Scientist: The target is a bacterial polymerase nucleotidyl transferase domain-containing protein: MVILEPYQERLARLCAAHHVLRLELFGSAVKGDFDSSTSDLDFLVEFENLKTGEYAEAYFGLLEDLEALFHRPIDLVMVTAIKNRYFLENIQNSRKLLYAA

The starting minibinder has 79 residues: SPAAERTAAMFIELLGSLVRRYERLIREGHHSPAVRERYRRRAERVYRWFADNAELFRPEAVRRIVELYERIMDLIENN

Predicted structure:
């Protein structure tokens, strides 16, 4: 599992700034098959209850800041945009909470 | 369903935002090959989410999402 403890304070500030309710790590970074030179970091995000028109700024703002923080491609998945139960079940045991408001 | 309608609106909002952001980059001359690839990847991810759930959405929402995706990809291809 990829270790993000050194980033925890900065990550919390970014999450607060972008109205994040919950941010979780999933995918290869949790499962242990992460390749530090080639792997994306996969995050699952749930935002606070935002108004229509505010989600794009929150989502892409957070995405840009995470890309800048980790210097690699980021896959940022919005929980409220996904109804695929198989996706959520597949990551159920490979999710790690990083931030909760 | 109400949840499906809200999800479709989010996809429309995300893709519409990518179009507007990339149009601005073109106007400012900031759409380098790296920026182009970044926007292609972002658009493809949003479209993948839509495609994985496409059966949930009304035809008019599907058409709008496809139109927006085609627009961002056309902007990227031609700039």
């Amino acid at each position: 599992m990829v270790i993000l403890e050194p980033y925890q304070e900065r990550l919390a500030r970014l999450c607060a700034a972008h109205h994040v309710l919950r941010l979780e790590l999933f995918g290869s970074a949790v499962k242990g098959d992460f390749d530090s030179s080639t792997s994306d970091l996969d995050f699952l995000v749930e935002f606070e209850n935002l108004k229509t028109g505010e989600y794009a700024e929150a989502y892409f703002g957070l995405l840009e800041d995470l890309e800048a923080l980790f210097h690699r491609p980021i896959d940022l998945v919005m929980v409220t945009a996904i109804k695929n139960r198989y996706f959520l079940e597949n990551i159920q045991n490979s999710r790690k909470l990083l931030y909760a408001a | 369903s109400p949840a499906a309608e809200r999800t479709a609106a989010m996809f429309i909002e995300l893709l519409g935002s990518l179009v507007r952001r990339y149009e601005r980059l073109i106007r400012e001359g900031h759409h380098s090959p790296a920026v182009r690839e970044r926007y292609r990847r972002r658009a493809e991810r949003v479209y993948r989410w839509f495609a994985d759930n496409a059966e949930l959405f009304r035809p008019e929402a599907v058409r709008r999402i496809v139109e927006l995706y085609e627009r961002i990809m056309d902007l990227i291809e031609n700039n």

Where do they meet?

Colleague: Every structure and outcome here is computed, and none is measured. Binder helix 1 lies against the target's Tyr55, Ala56, Tyr59, Phe60 and Met78, a largely hydrophobic patch. Helix 2 extends the contact to target Leu63 and Val77, while arginines from both helices pair with surrounding acidic residues.

Scientist: How does the first trial, T7E with E13R, fare?

Colleague: It ranks far worse, with no reliable pose. Binder Thr7 only grazes the target, but Glu13 hydrogen-bonds to the target backbone from Gly53 to Ala56, where a helix begins. Exposed amides there probably suit a carboxylate better than arginine, though neither mutation is isolated.

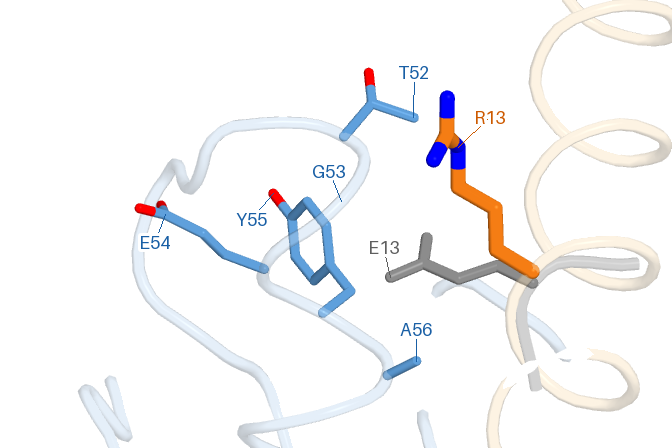
E13R near target Gly53 to Ala56, with the old side chain gray, the new orange and target residues blue. These views use one predicted model apiece and draw its polar contacts as dashes; the text goes by what most predictions agree on, which may be fewer bonds.

Scientist: What about T7Y with W49I?

Colleague: That comes out far behind in the prediction, its placement uncertain. Binder Trp49, on helix 2, rests against target Tyr59, Val77 and Met78. Isoleucine may lack the reach, or tyrosine may crowd position 7.

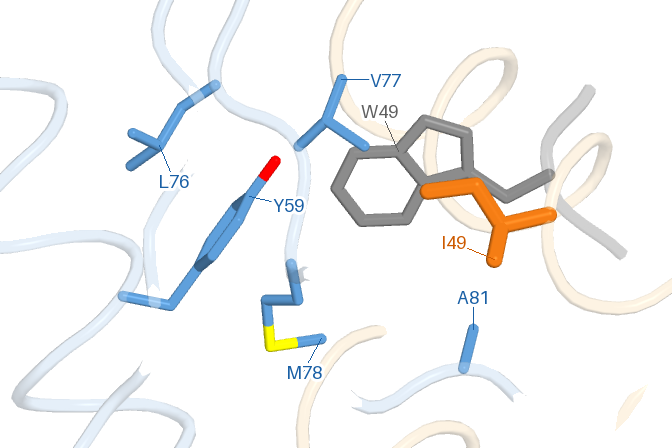
W49I beside target Tyr59, Val77 and Met78.

Scientist: And R21K with R45G?

Colleague: The ranking is about level, so the starting design stays. Binder Arg21's salt bridges to target Glu57 and Glu64 disappear, as does Arg45's to target Asp75. Binder Arg48 takes up Asp75 and Thr7 gains packing, which may compensate.

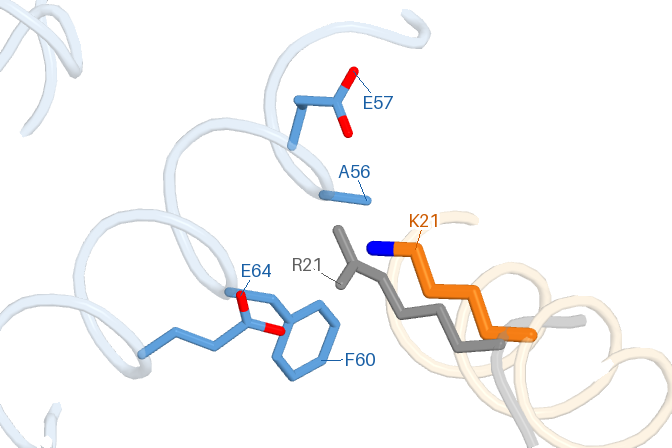
R21K near target Glu57, Phe60 and Glu64.

Scientist: What do W49V and N53V do?

Colleague: They rank far worse, leaving no dependable pose. Binder Asn53 has little contact to lose, so shortening the side chain that reaches the target's Val77 strand seems the likelier cause.

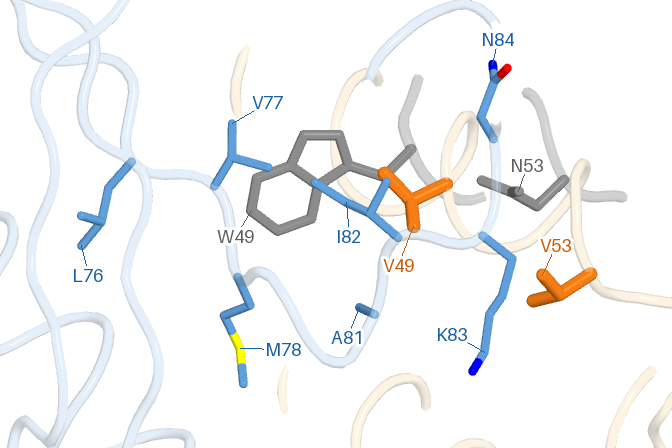
W49V and N53V near target Val77, Met78 and Lys83.

Scientist: How about M10S with Y39R?

Colleague: This variant falls far behind and cannot be placed confidently. Binder Tyr39 only brushes target Glu64, whereas Met10 nestles against target Tyr55 and Met78. Small, polar serine probably leaves that surface uncovered.

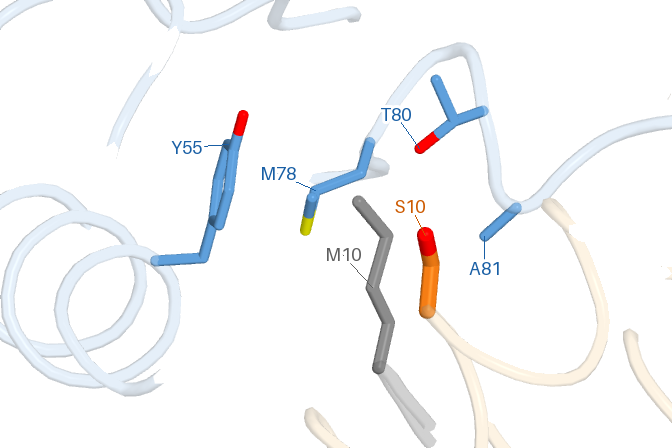
M10S beside target Tyr55 and Met78.

Scientist: And R42E with W49A?

Colleague: They rank far worse, with no trustworthy pose. Binder Arg42 pairs with target Glu64 and Glu67, which would likely repel glutamate. Alanine also removes most of side chain 49, so either could be responsible.

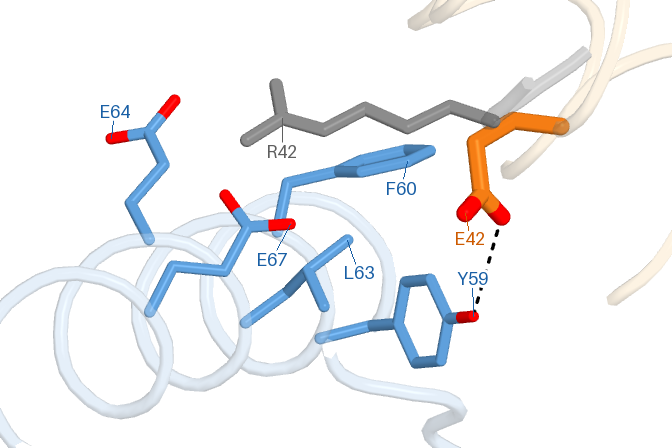
R42E near target Phe60, Glu64 and Glu67.

Scientist: What happens with R6L and N53L?

Colleague: They come out ahead, and both enter the best design so far. Binder Leu53 packs against target Lys83, perhaps using lysine's hydrocarbon stretch, where asparagine made only glancing contact. Position 6 goes from no steady contact to brushing target Thr52. Their contributions cannot be separated.

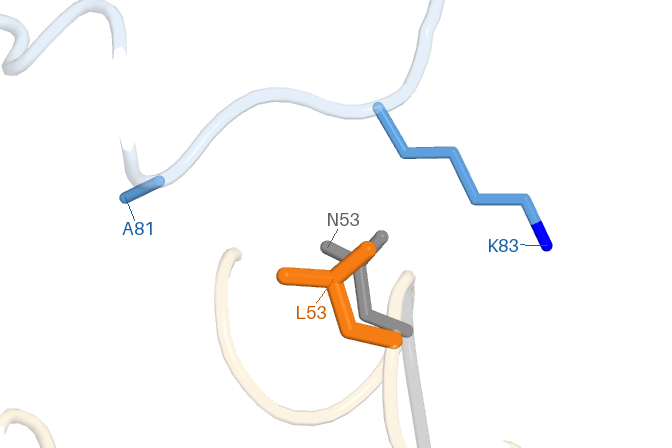
N53L near target Ala81 and Lys83, with the old binder overlaid on the new pose.

Scientist: From there, what about L14Y with W49L?

Colleague: The pair ranks far worse, its pose unresolved. Binder Leu14 sits among target Ala56, Tyr59 and Phe60, where tyrosine may be too bulky. Leucine at 49 also offers less reach than tryptophan.

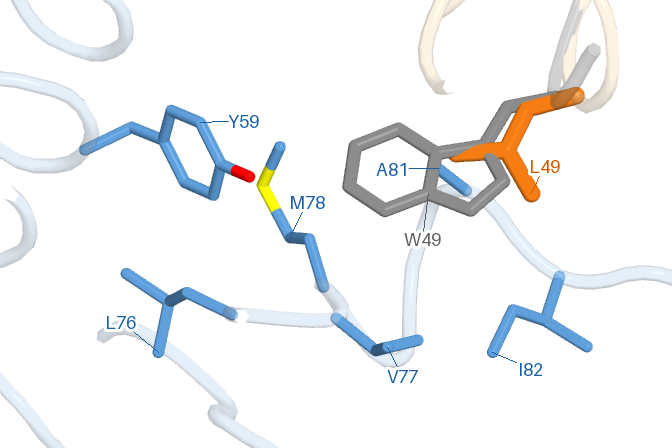
W49L near target Val77 and Met78, with the variant overlaid on the earlier pose.

Scientist: And R21F with R42F?

Colleague: That lands far behind, without a reliable placement. Phenylalanines cannot replace these arginines' salt bridges to target Glu57, Glu64 and Glu67, and losing them together may be too costly.

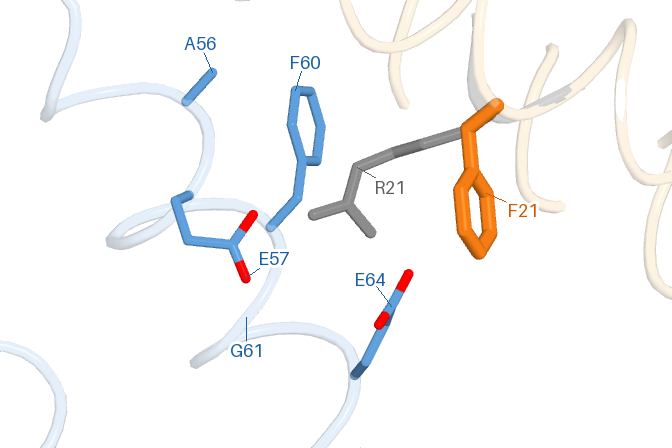
R21F near target Glu57, Phe60 and Glu64, with the variant overlaid on the earlier pose.

Scientist: How do R21A and E55R compare?

Colleague: They rank worse, and the binder sits differently. Position 21 trades its salt bridges and target Phe60 for contact with target Gly53, while binder position 55 loses a faint touch on target Lys83. Arg21 may help orient helix 1.

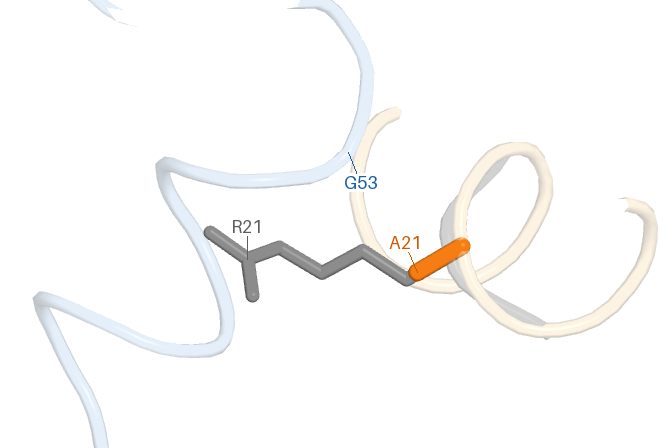
R21A near target Gly53, with the old binder overlaid on the new pose.

Scientist: What of L14I with L53S?

Colleague: It comes out far behind, and no convincing pose emerges. Isoleucine branches nearer the backbone and may fit poorly against target Tyr59 and Phe60. Serine probably also forfeits the packing against target Lys83.

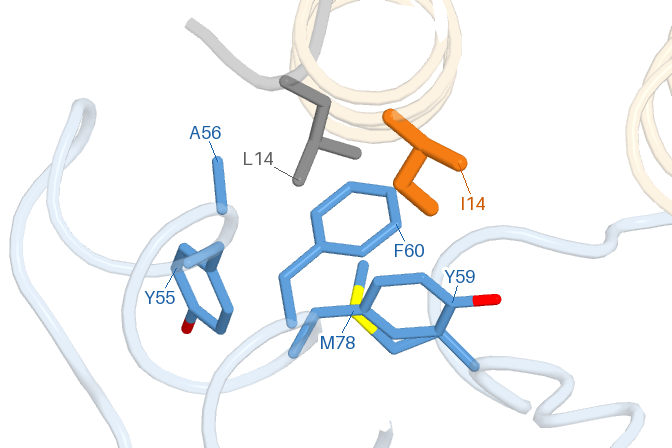
L14I beside target Ala56, Tyr59 and Phe60.

Scientist: And M10I with R42W?

Colleague: This ranks better, so both mutations carry forward. Binder Ile10 keeps target Tyr55 and Met78 but loses Ala81. Trp42 covers target Phe60, Leu63 and Glu64 and hydrogen-bonds to Glu67, while binder Arg41 switches its salt bridge from target Asp40 to Glu67. The pair plausibly adds packing while keeping that charge partnered.

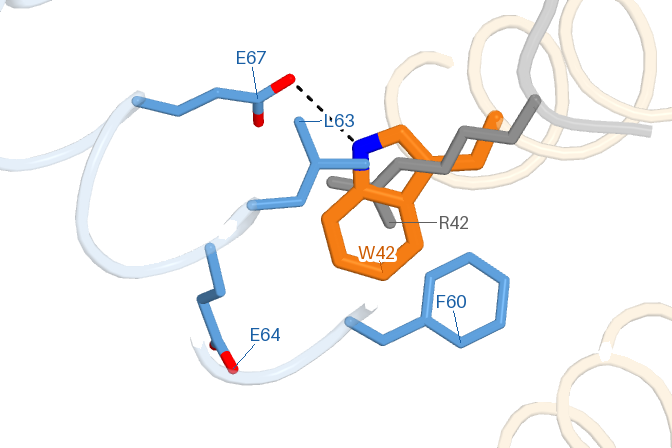
R42W beside target Phe60, Leu63, Glu64 and Glu67.

Scientist: What about L18F with R21K?

Colleague: They rank far worse, with placement uncertain. Binder Leu18 touches target Phe60, and Arg21 pairs with target Glu57. Since lysine is tolerated in an earlier background, crowding by phenylalanine is the stronger suspect.

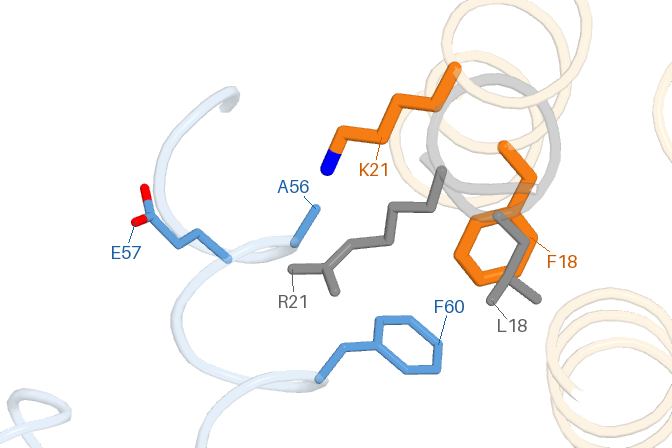
L18F and R21K near target Ala56, Glu57 and Phe60.

Scientist: And the trial of L14Q with R38Y?

Colleague: The prediction puts it far behind, with no dependable pose. Glutamine brings a polar group to binder Leu14's hydrophobic seat, and tyrosine cannot keep Arg38's salt bridges to target Glu64 and Glu67. Both could hurt.

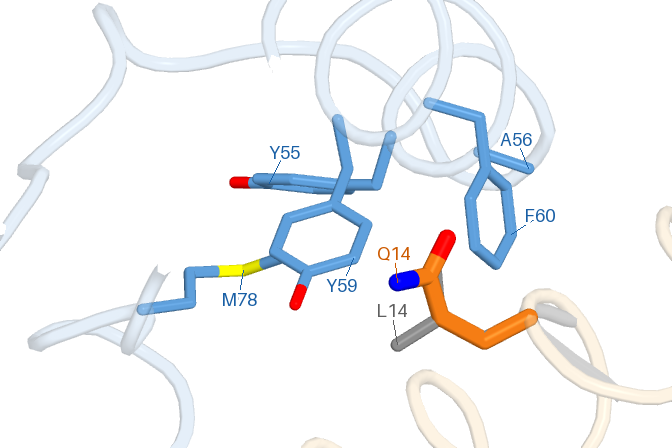
L14Q near target Tyr59 and Phe60, with the variant overlaid on the earlier pose.

Scientist: How does R38Q with L53I do?

Colleague: It roughly ties, and neither mutation is kept. Binder Gln38 replaces the salt bridges with a hydrogen bond to target Glu67. Ile53 gains packing against target Lys83, and Leu14 against target Met78, possibly balancing the loss.

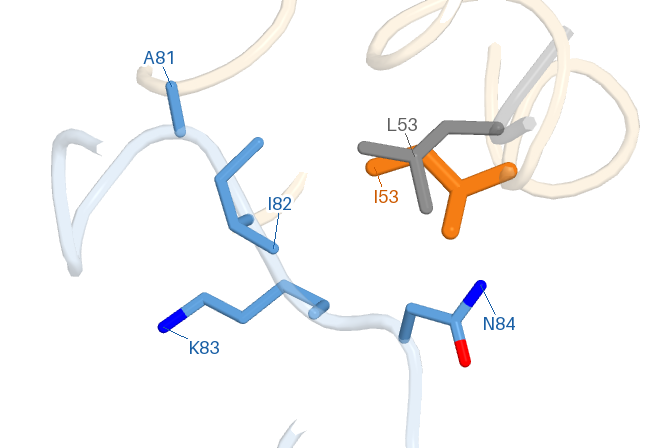
L53I near target Ala81, Ile82, Lys83 and Asn84.

Scientist: What about E13D with S17K?

Colleague: That ranks worse. Binder Lys17 gains a salt bridge to target Glu57, but the shorter Asp13 retains backbone hydrogen bonding only to target Ala56. Binder Arg41 also loses target Glu67. The losses apparently outweigh the gain.

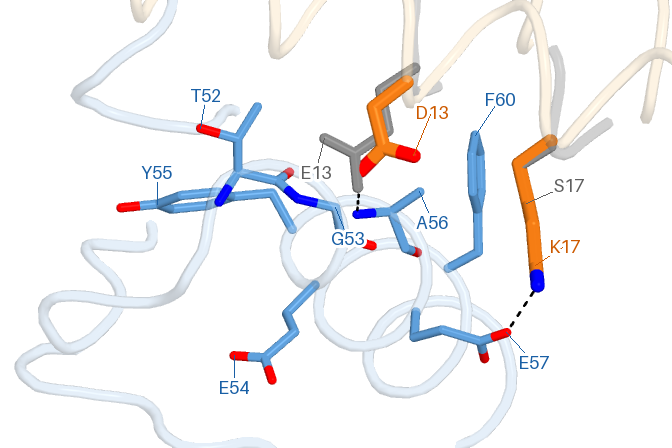
E13D and S17K near target Gly53, Ala56 and Glu57.

Scientist: And L6R with W49R?

Colleague: They come out far ahead, giving the best design so far. Restored binder Arg6 grazes target Ala81, where leucine had no steady contact. Arg49 keeps target Val77 but gives up Met78, Ala81 and Ile82. Meanwhile binder Thr7 settles against target Thr80 and Ile82, hydrogen-bonding to the latter's backbone. Long, flexible arginine may make room for this, but the contacts don't fully explain so large a gain.

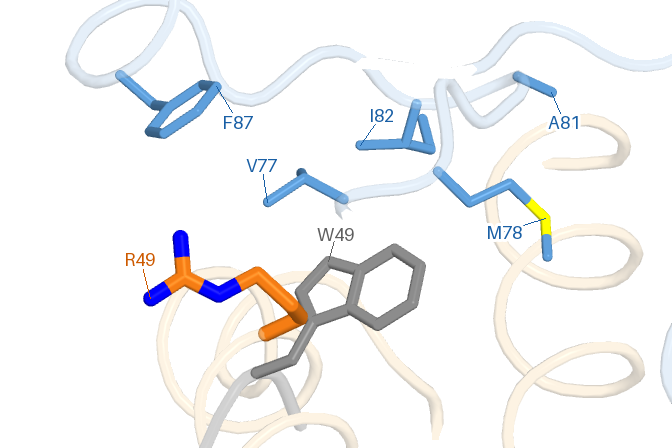
W49R near target Val77, Met78 and Ile82.

Scientist: What do L14H and R45Q do?

Colleague: They rank far worse. Binder His14 keeps target Ala56, Tyr59 and Phe60 but loses Met78. Gln45 holds the target's Ile74 backbone but loses Asp40 and Asp75. Binder Ile10 and Glu13 also shed contacts, although Arg49 gains some. With glycine tolerated at 45 earlier, polar histidine seems the likelier problem.

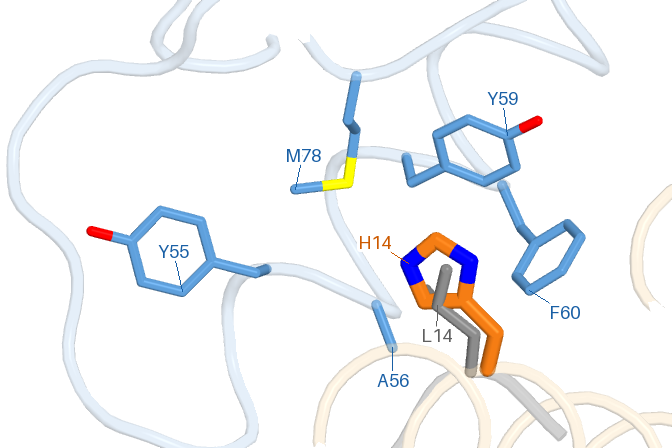
L14H beside target Ala56, Tyr59, Phe60 and Met78.

Scientist: Which design is best overall?

Colleague: The one carrying M10I, R42W, W49R and N53L, which ranks far better than the start and has a confidently predicted interface: SPAAERTAAIFIELLGSLVRRYERLIREGHHSPAVRERYRRWAERVYRRFADLAELFRPEAVRRIVELYERIMDLIENN

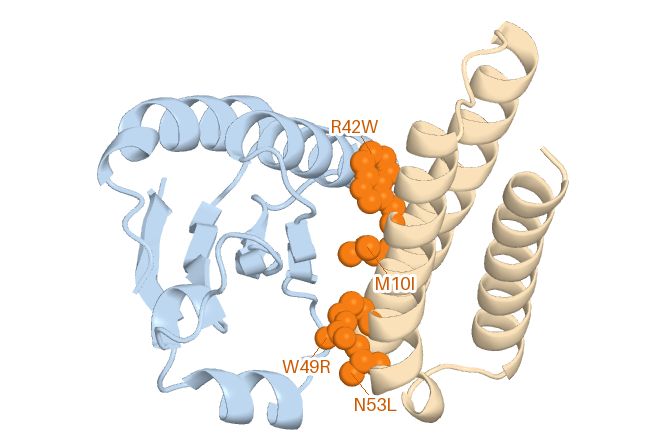
The final complex, with target pale blue, binder pale orange and side chains that differ from the start as orange spheres.

Scientist: So what does this target want from a binder?

Colleague: On helix 1, the predictions favor glutamate at 13 for the target's Gly53 to Ala56 backbone, leucines at 14 and 18 against target Phe60, and a hydrophobic residue at 10 against target Tyr55 and Met78. Binder Thr7 and, on helix 2, Leu53 meet the target's Ile82 loop. Helix 2 does best with tryptophan at 42 and arginine at 49, while arginines at 21, 38, 41 and 45 serve the acidic rim, where some substitutions are tolerated.

Because the mutations come in pairs, individual blame is tentative. Still, the predictions favor avoiding a shorter or positive residue at 13, polar, aromatic or beta-branched replacements at 14, extra bulk at 18, serine at 10, an acid at 42 and short aliphatic side chains at 49.